User: I have a 65-residue minibinder aimed at alanine--tRNA ligase from an archaeon, possibly just one domain of it. How does the starting design sit?
Target sequence: MHLRTSGGGSGGAVERDGVRYIILEGSGDLRNLQGMAAELTRDASQPTVAVLGSRDDGGKLLVSLTEDSLASERHEASEVLSAISGHIGGSGGGSPTIAQGGGSNPDGLDAALAAARTHLGLD
Starting design: MSSITEEEFEELFKNSSQFRRRYIEIYIKSGGYSEKEIKEEFGKYEKYLTDEEKELIEELIKELQ

The predicted pose of the binder on its target:
């Protein structure tokens, strides 16, 4: 299977085998990331994996998967989080479909998001 | 998307049982909050919680041991 990027204006979005992947730095605190994730992963007819990060309130990461979809069938949010949270010097937890964490090294956020792309097979 | 307001967050919480359950799970399971903080947070939103969601909160708090 070949990766392809989404068309036009969807910076950073990649679709692979029926699942949309969104890996990006947002802003604000975890509450803001939680709101973004709810919007991005709401629709079961568009299975989505979202990996969102912020450095505005220390290093923060959130991984969300559209429930009851190819996204949650193919991936586990807490497993993805655990694979990347070391980059921000942190840890976290959650469920198979949503997980969050924080860490003491917000400067590692770019590396964490790059590791997410690698872990998910997108690069 | 910019920062959401408390009112916008409350509208999500009020109107989506999926959002409430996922928020309950992530808030409690992330390990960043004490039992006191968890109870204060969900006390604030108690009027929107179903009995099943209240039971979920108590179950997850017990699992923090």
């Amino acid at each position: 299977m070949h990766l392809r990027t989404s068309g036009g204006g969807s910076g950073g979005a990649v679709e692979r085998d029926g699942v949309r992947y969104i890996i990006l730095e947002g802003s604000g605190d975890l509450r803001n990331l939680q709101g973004m994730a709810a919007e991005l992963t709401r629709d079961a007819s568009q299975p989505t994996v979202a990996v969102l990060g912020s450095r505005d309130d220390g290093g923060k990461l959130l991984v969300s998967l559209t429930e009851d979809s190819l996204a949650s069938e193919r991936h586990e949010a807490s497993e993805v989080l655990s694979a990347i949270s070391g980059h921000i010097g942190g840890s976290g937890g959650g469920s198979p479909t949503i997980a969050q964490g924080g860490g003491s090294n917000p400067d590692g956020l770019d590396a964490a998001l790059a590791a997410a792309r690698t872990h998910l097979g997108l690069d | 998307m910019s920062s959401i307001t408390e009112e916008e967050f409350e509208e999500l919480f009020k109107n989506s049982s999926q959002f409430r359950r996922r928020y309950i799970e992530i808030y409690i399971k992330s390990g960043g909050y004490s039992e006191k903080e968890i109870k204060e947070e969900f006390g604030k939103y108690e009027k929107y919680l179903t009995d099943e969601e209240k039971e979920l909160i108590e179950e997850l708090i017990k699992e923090l041991q």

Reply: Mostly through its second helix. There, Arg22 forms a salt bridge with target Glu67 and hydrogen-bonds to target Ser64, Leu65 and Thr97, Tyr23 lies against target Gln34, Phe19 meets target Ala38, and Ile26 covers target Ile98, Ala99 and Gln100. In the first loop, Ile4 sits on target Arg31 and Asn32. Glu6 in helix 1 and Glu41 in helix 3 both form salt bridges with target Arg31. All of this is computed, not measured: each change is judged by how a structure prediction model rates the interface with and without it.

User: Take a mutant with two changes, tyrosine 23 to glutamate in helix 2 and glutamate 41 to methionine in helix 3. What happens?

Reply: The modelled interface deteriorates sharply, so the working design stays as it is. Tyr23 packs against target Gln34 and Glu41 pairs with target Arg31; the mutant has no reliable predicted placement, so no new contacts can be read. Probably the lost aromatic ring, the lost negative charge or both matter, but the pair can't say which.

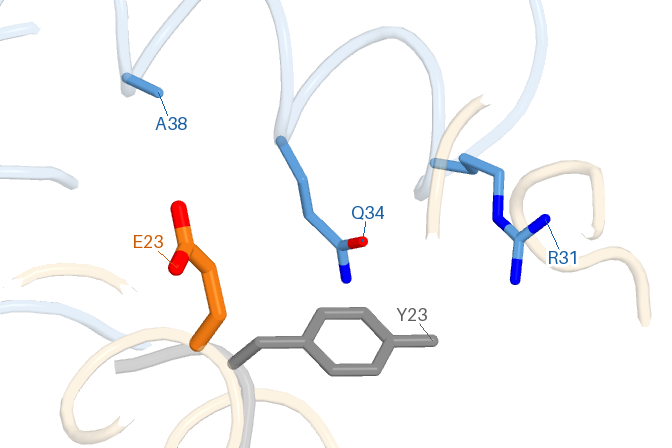
Tyrosine 23 to glutamate near target Arg31, Gln34 and Ala38, with the old side chain gray, the new one orange and the target blue. Only one of the repeated predictions is pictured each time, with dashes for its possible hydrogen bonds; some don't hold up in repeat predictions, and the text doesn't count them.

User: Next, serine 2 to glutamate in the first loop, with arginine 22 to asparagine in helix 2?

Reply: Again the modelled interface deteriorates, and by a lot; neither change is kept. Ser2 only grazes target Asn32, whereas Arg22 holds the salt bridge to target Glu67 and several hydrogen bonds. The model can't place this mutant dependably. Asparagine is shorter and uncharged, so it likely can't replace arginine beside Glu67, though glutamate 2 may contribute.

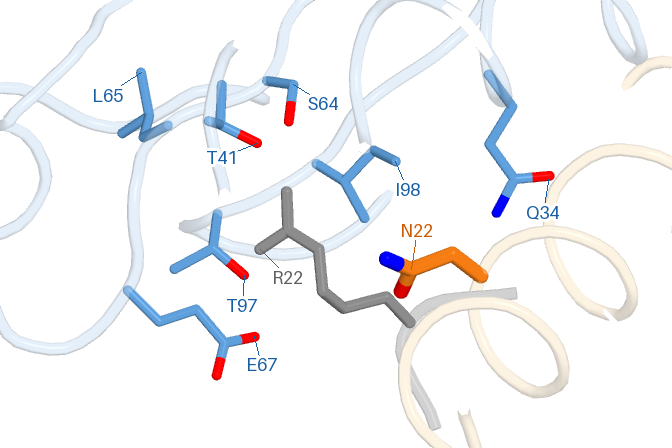
Arginine 22 to asparagine, with target Gln34, Thr41, Ser64, Leu65, Glu67, Thr97 and Ile98.

User: What about tyrosine 23 to glutamine together with glutamate 25 to leucine, both in helix 2?

Reply: There is a large loss: the modelled interface deteriorates, and the working design is unchanged. Tyr23 lies on target Gln34, while Glu25 has only a slight touch on target Ser95. No trustworthy pose comes back for the mutant. Glutamine is polar and lacks the aromatic ring, a plausible weakness, but leucine 25 came along too.

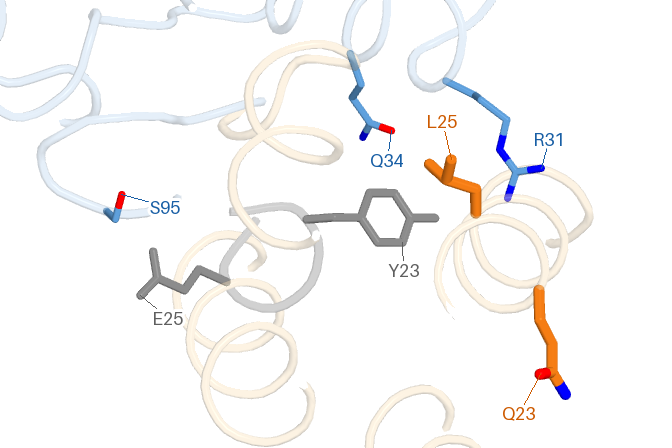
Tyrosine 23 to glutamine and glutamate 25 to leucine, with target Arg31, Gln34 and Ser95.

User: And glutamine 18 to asparagine with arginine 22 to glutamine, also in helix 2?

Reply: The modelled interface stays about level, so these changes aren't carried forward. The binder does settle differently. Gln18 had a hydrogen bond to target Glu67, and Asn18 has no lasting contact. Gln22 gives up arginine's contacts and instead hydrogen-bonds to target Ser27 and packs on target Met1, Ser27 and Met36. Being uncharged, it can't form the salt bridge with Glu67, but the new pose seems to compensate.

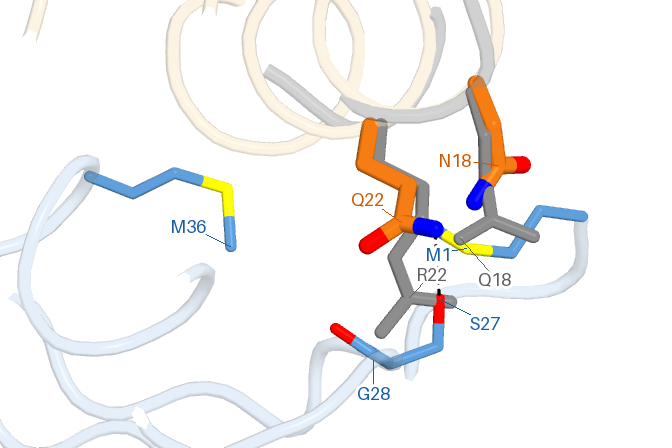
Glutamine 18 to asparagine and arginine 22 to glutamine, with target Met1, Ser27, Gly28 and Met36.

User: Now serine 2 to lysine in the loop and arginine 22 to threonine in helix 2?

Reply: This mutant's modelled interface deteriorates heavily, and the working design stands. Ser2 does little beyond brushing target Asn32; Arg22 is the busy residue, bound to target Glu67 and its neighbours. The prediction offers no firm pose afterwards. Threonine is small and neutral, so losing arginine's reach and charge is a likely cause, with lysine 2 an open question.

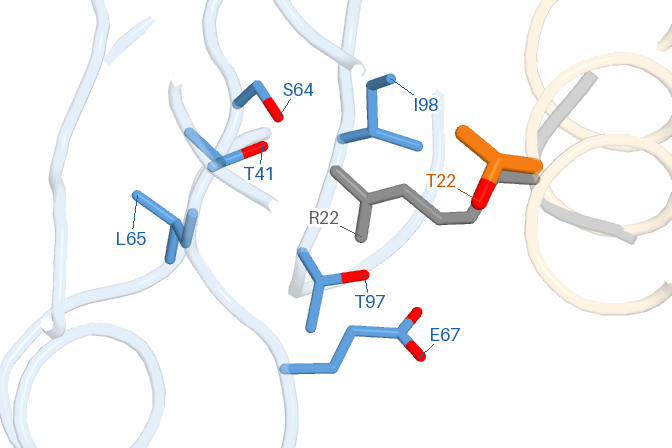
Arginine 22 to threonine, with target Thr41, Ser64, Leu65, Glu67, Thr97 and Ile98.

User: Serine 3 to asparagine in the first loop, plus isoleucine 26 to leucine in helix 2?

Reply: The modelled interface improves clearly, and both changes enter the working design. Ser3 hardly met target Asn32, while Asn3 packs on it. Leu26 keeps isoleucine's contacts with target Ile98, Ala99 and Gln100 and adds target Gln34. The larger side chain at position 3 may help, but the two changes aren't separated.

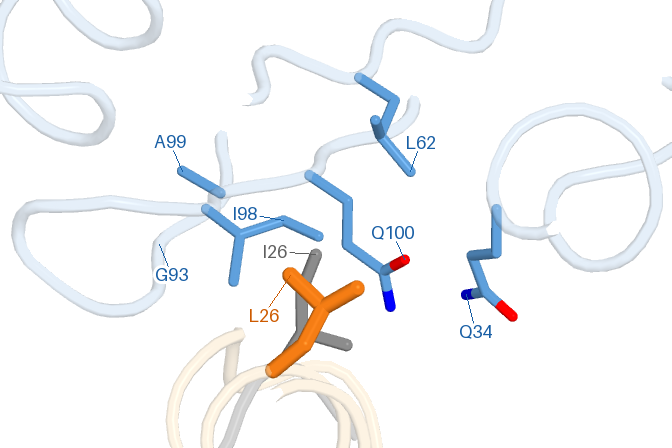
Isoleucine 26 to leucine, with target Gln34, Leu62, Gly93, Ile98, Ala99 and Gln100.

User: From there, asparagine 3 back to serine, and glutamate 25 to lysine in helix 2?

Reply: The modelled interface improves clearly once more, so Ser3 and Lys25 join Leu26 in the working design. Ser3 touches target Ser27, Asn32 and Met36 only lightly. Glu25 packed on target Ser95; Lys25 forms a salt bridge with target Glu67, where its positive charge presumably suits the site better. The pose also shifts, bringing Ile4 onto target Gly35 and Met36 and Phe9 onto Gly35, while Met1 leaves Met36.

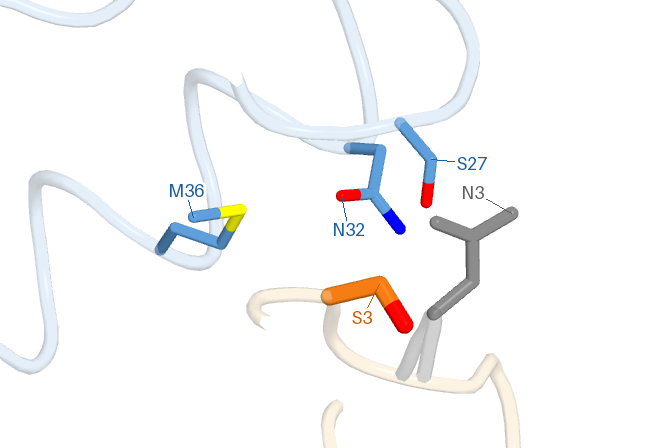
Asparagine 3 to serine, with target Ser27, Asn32 and Met36.

User: In that design, what do arginine 22 to serine and tyrosine 23 to glutamine do, side by side in helix 2?

Reply: They make the modelled interface deteriorate severely; neither is adopted. Arg22 now packs on target Ala38 and Arg42, hydrogen-bonds to target Thr41, Ser64, Leu65 and Thr97, and keeps its salt bridge to Glu67. Tyr23 packs on target Gln34 and Ala38. With both replaced, no pose can be relied on. Losing a long charged side chain and an aromatic one together is a reasonable explanation.

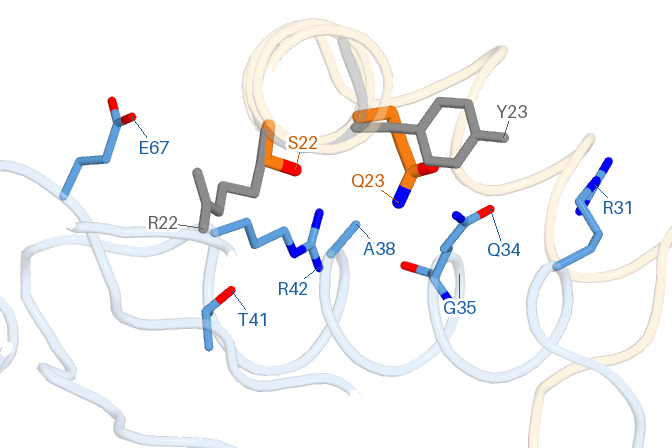
Arginine 22 to serine and tyrosine 23 to glutamine, with target Arg31, Gln34, Gly35, Ala38, Thr41, Arg42 and Glu67.

User: Arginine 22 to asparagine in helix 2, with glutamate 41 to asparagine in helix 3?

Reply: Little changes overall: the modelled interface neither improves nor deteriorates noticeably, and the working design remains. The binder takes another pose, in which Asn22 packs on target Ser27 and hydrogen-bonds to target Asn32. Glu41 had just a light touch on target Arg31, and Asn41 has no steady contact. Asparagine's polarity suits its new hydrogen bond, which may offset part of what arginine gave.

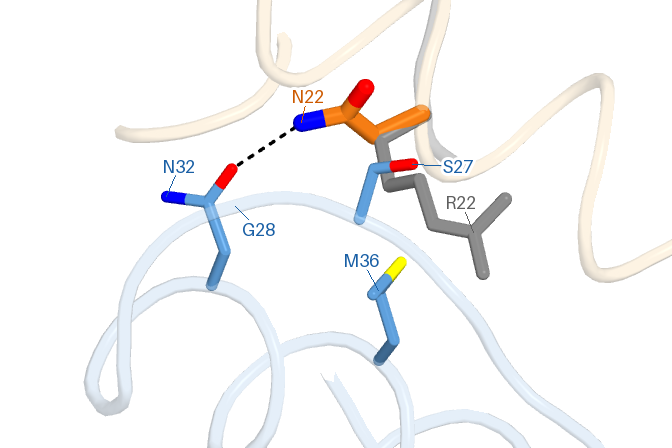
Arginine 22 to asparagine, with target Ser27, Gly28, Asn32 and Met36.

User: How about serine 3 to threonine in the loop and leucine 12 to proline in helix 1?

Reply: The outcome is a steep drop, as the modelled interface deteriorates and both changes are set aside. Thr3 actually packs on target Ser27, more firmly than Ser3 did. Leu12, which packs on target Glu39, gives way to a proline that scarcely reaches it. Proline's smaller side chain may explain that lost contact, though not necessarily the whole drop.

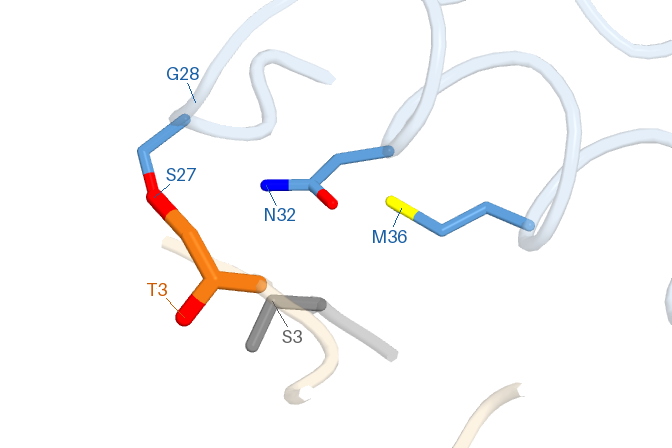
Serine 3 to threonine, with target Ser27, Gly28, Asn32 and Met36.

User: Phenylalanine 19 to tyrosine and leucine 26 to tyrosine, both in helix 2?

Reply: The modelled interface deteriorates greatly, and the working design is kept. Phe19 packs on target Ala38 and Glu39; Leu26 packs on target Gln34, Ala37, Ala38 and Ile98. The mutant yields no pose worth reading. Tyrosine 26 is bulkier and more polar than leucine, which may suit those small, greasy neighbours poorly, but tyrosine 19 shares the blame.

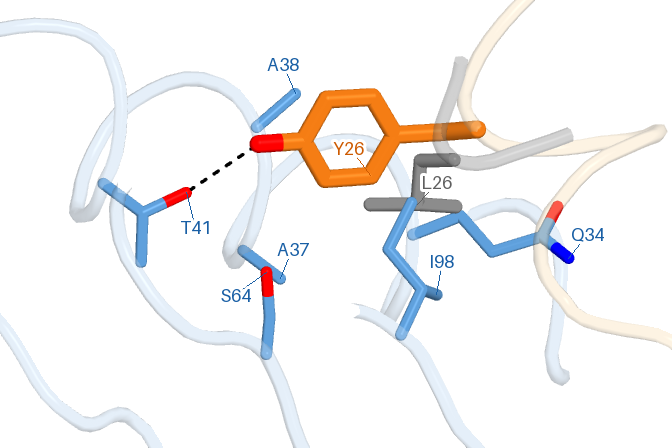
Leucine 26 to tyrosine, with target Gln34, Ala37, Ala38, Thr41, Ser64 and Ile98.

User: Then isoleucine 4 to histidine in the loop, with leucine 12 to arginine in helix 1?

Reply: It costs a great deal: the modelled interface deteriorates, and nothing is carried over. Ile4 packs on target Asn32, Gly35 and Met36, with its backbone hydrogen-bonded to Asn32; His4 keeps none of this. Arg12 still packs on target Glu39 and gains a salt bridge with it. Histidine is more polar than isoleucine, perhaps a poor match for Met36, and the added salt bridge doesn't rescue the mutant.

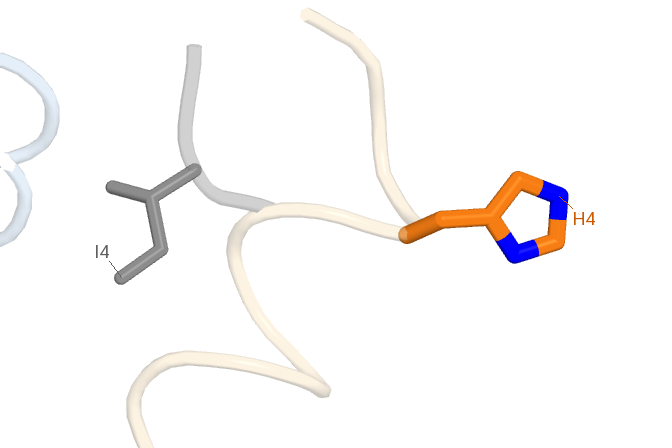
Isoleucine 4 to histidine, with no target residue close enough to be drawn.

User: Arginine 22 to glutamine and leucine 26 to isoleucine, again in helix 2?

Reply: The modelled interface deteriorates by a wide margin, leaving the working design alone. The binder moves to a different pose. Gln22 hydrogen-bonds to target Ser27 and packs on it and Met36, while Ile26 leaves its former neighbours for target Gly26, Met36 and Leu52. Neutral glutamine can't keep the salt bridge with Glu67, which may be part of the cause.

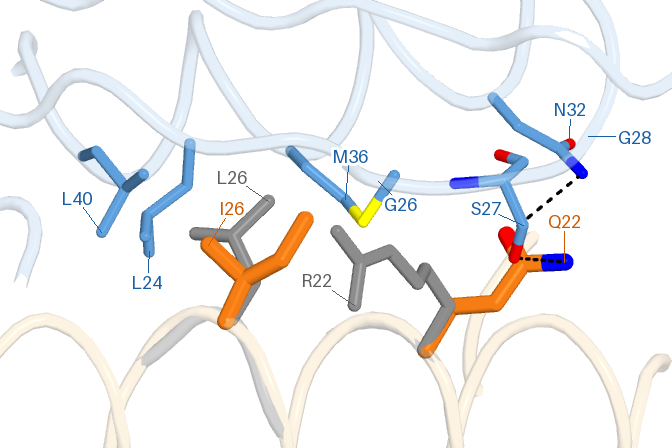
Arginine 22 to glutamine and leucine 26 to isoleucine, with target Leu24, Gly26, Ser27, Gly28, Asn32, Met36 and Leu40.

User: What do isoleucine 4 to threonine and serine 16 to glutamine, both in loops, do?

Reply: Here too the modelled interface deteriorates strongly, and both are dropped. Thr4 loses isoleucine's packing on target Asn32, Gly35 and Met36, along with the backbone hydrogen bond to Asn32. Gln16 keeps Ser16's hydrogen bond to target Arg42. Threonine is smaller and more polar than isoleucine, a likely handicap beside Met36.

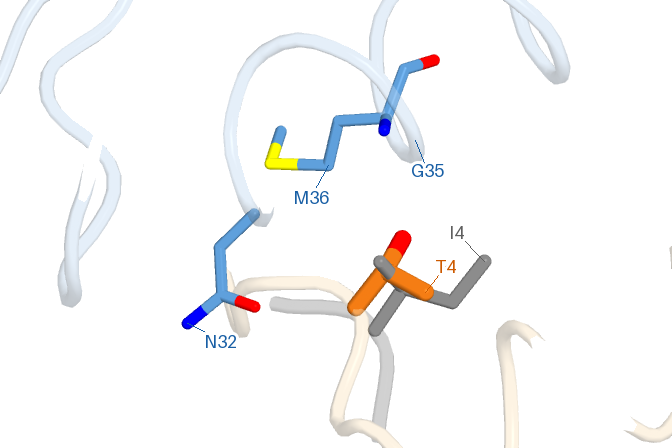
Isoleucine 4 to threonine, with target Asn32, Gly35 and Met36.

User: Glutamine 18 to glutamate, with leucine 26 to isoleucine, in helix 2?

Reply: The modelled interface plainly improves, and both changes are carried forward. Glu18 packs on target Arg42 as Gln18 did, and Ile26 keeps all of leucine's contacts. Elsewhere, Phe19 gains target Arg42 and Tyr23 gains target Arg31 and Gly35. Glutamate's negative charge near positive Arg42 may help, though the pair isn't split.

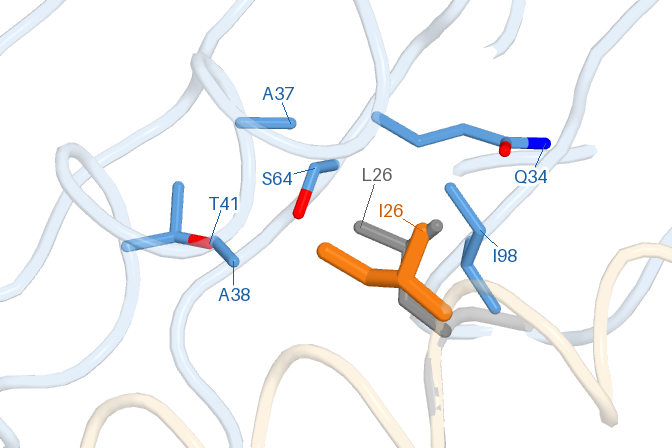
Leucine 26 to isoleucine, with target Gln34, Ala37, Ala38, Thr41, Ser64 and Ile98.

User: With those in place, glutamate 18 to asparagine and arginine 22 to threonine?

Reply: A large setback follows: the modelled interface deteriorates, and the working design keeps Glu18 and Arg22. Glu18 packs on target Arg42, and Arg22 links target Thr41, Ser64, Leu65, Glu67 and Thr97. The mutant can't be placed with confidence. Both changes remove a charge that faces an opposite one on the target, a probable but undivided cause.

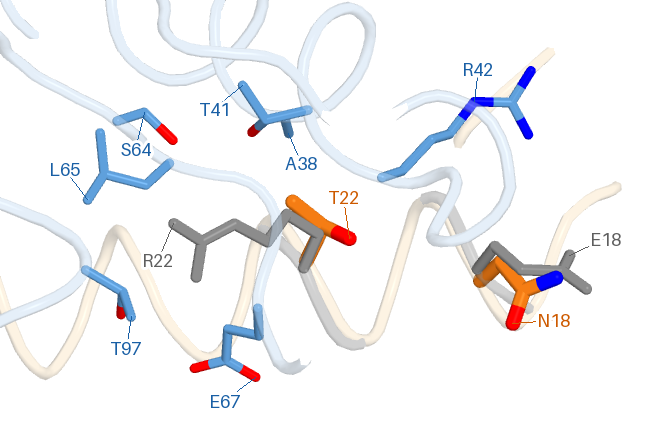
Glutamate 18 to asparagine and arginine 22 to threonine, with target Ala38, Thr41, Arg42, Ser64, Leu65, Glu67 and Thr97.

User: Glutamate 8 to aspartate in helix 1, and phenylalanine 19 to leucine in helix 2?

Reply: The modelled interface deteriorates markedly, so neither is retained. Position 8 has no steady target contact before or after. Leu19 still packs on target Ala38, Glu39 and Arg42, but backbone hydrogen bonds from Ser2 to target Ser27 and from Ile4 to target Asn32 disappear. Leucine lacks phenylalanine's aromatic ring, which may matter, yet the contacts at position 19 don't show why.

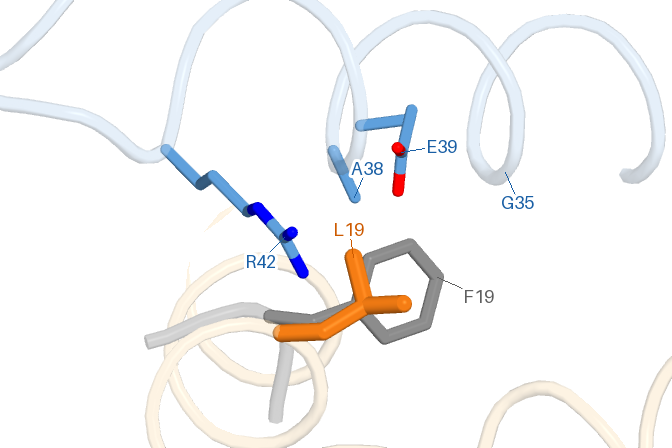
Phenylalanine 19 to leucine, with target Gly35, Ala38, Glu39 and Arg42.

User: And phenylalanine 19 to tyrosine with serine 30 to leucine, both in helix 2?

Reply: The modelled interface deteriorates substantially, and the working design stands. Locally the mutant looks richer: Tyr19 keeps phenylalanine's packing and adds a hydrogen bond to the backbone of target Gly35, while Leu30 extends from target Gln100 to Gln34, Ile98 and Ala99. Phe9 loses Gly35 and Tyr23 loses Arg31, but these contacts don't really account for so large a drop.

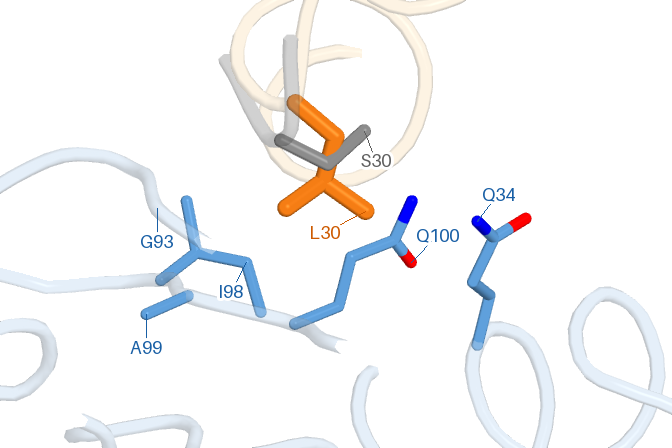
Serine 30 to leucine, with target Gln34, Gly93, Ile98, Ala99 and Gln100.

User: So which design comes out best?

Reply: The one that took up glutamate 18 and isoleucine 26. Positions 3 and 26 have returned to their original residues, so it differs from the start only by glutamine 18 to glutamate and glutamate 25 to lysine. Its modelled interface is far better than the starting one, and its pose is predicted with confidence.
Final design: MSSITEEEFEELFKNSSEFRRRYIKIYIKSGGYSEKEIKEEFGKYEKYLTDEEKELIEELIKELQ

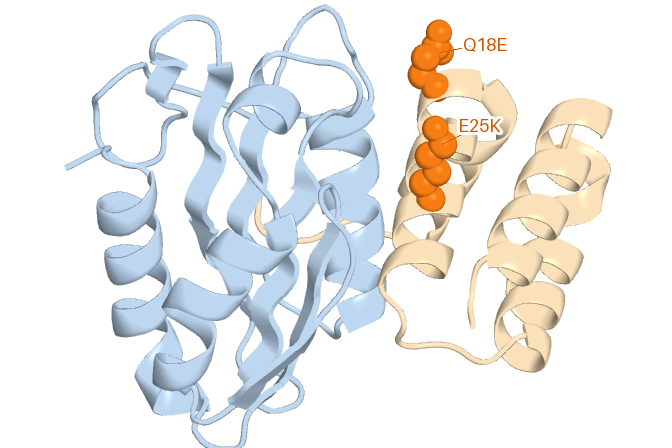
The whole final complex, target pale blue and binder pale orange, with the side chains that differ from the start as orange spheres.

User: What does this target want from a binder?

Reply: The predictions favor a second helix that matches charge and keeps its greasy contacts. Position 22 favors arginine, long and positive, for target Glu67 and the residues around it: asparagine, glutamine, serine and threonine never improve the interface, although two such mutants hold level in other poses. Lysine 25 adds positive charge by Glu67, and glutamate 18 puts negative charge by Arg42.

Position 23 favors tyrosine against target Gln34, and position 19 favors phenylalanine by Ala38; even tyrosine at 19 appears only in losing pairs. Position 26 favors isoleucine or leucine rather than tyrosine. In the loop, isoleucine 4 suits Asn32, Gly35 and Met36 better than histidine or threonine seem to. Glutamate 41 faces Arg31, but its importance is unclear, since one mutant without it falls sharply and another holds level.

What to avoid, then, is trimming or neutralizing arginine 22, putting polar residues at 4 or 23, and trusting an extra contact on its own. Because every mutant carried two changes, each single-position lesson remains tentative, and whether any of these designs binds is unknown.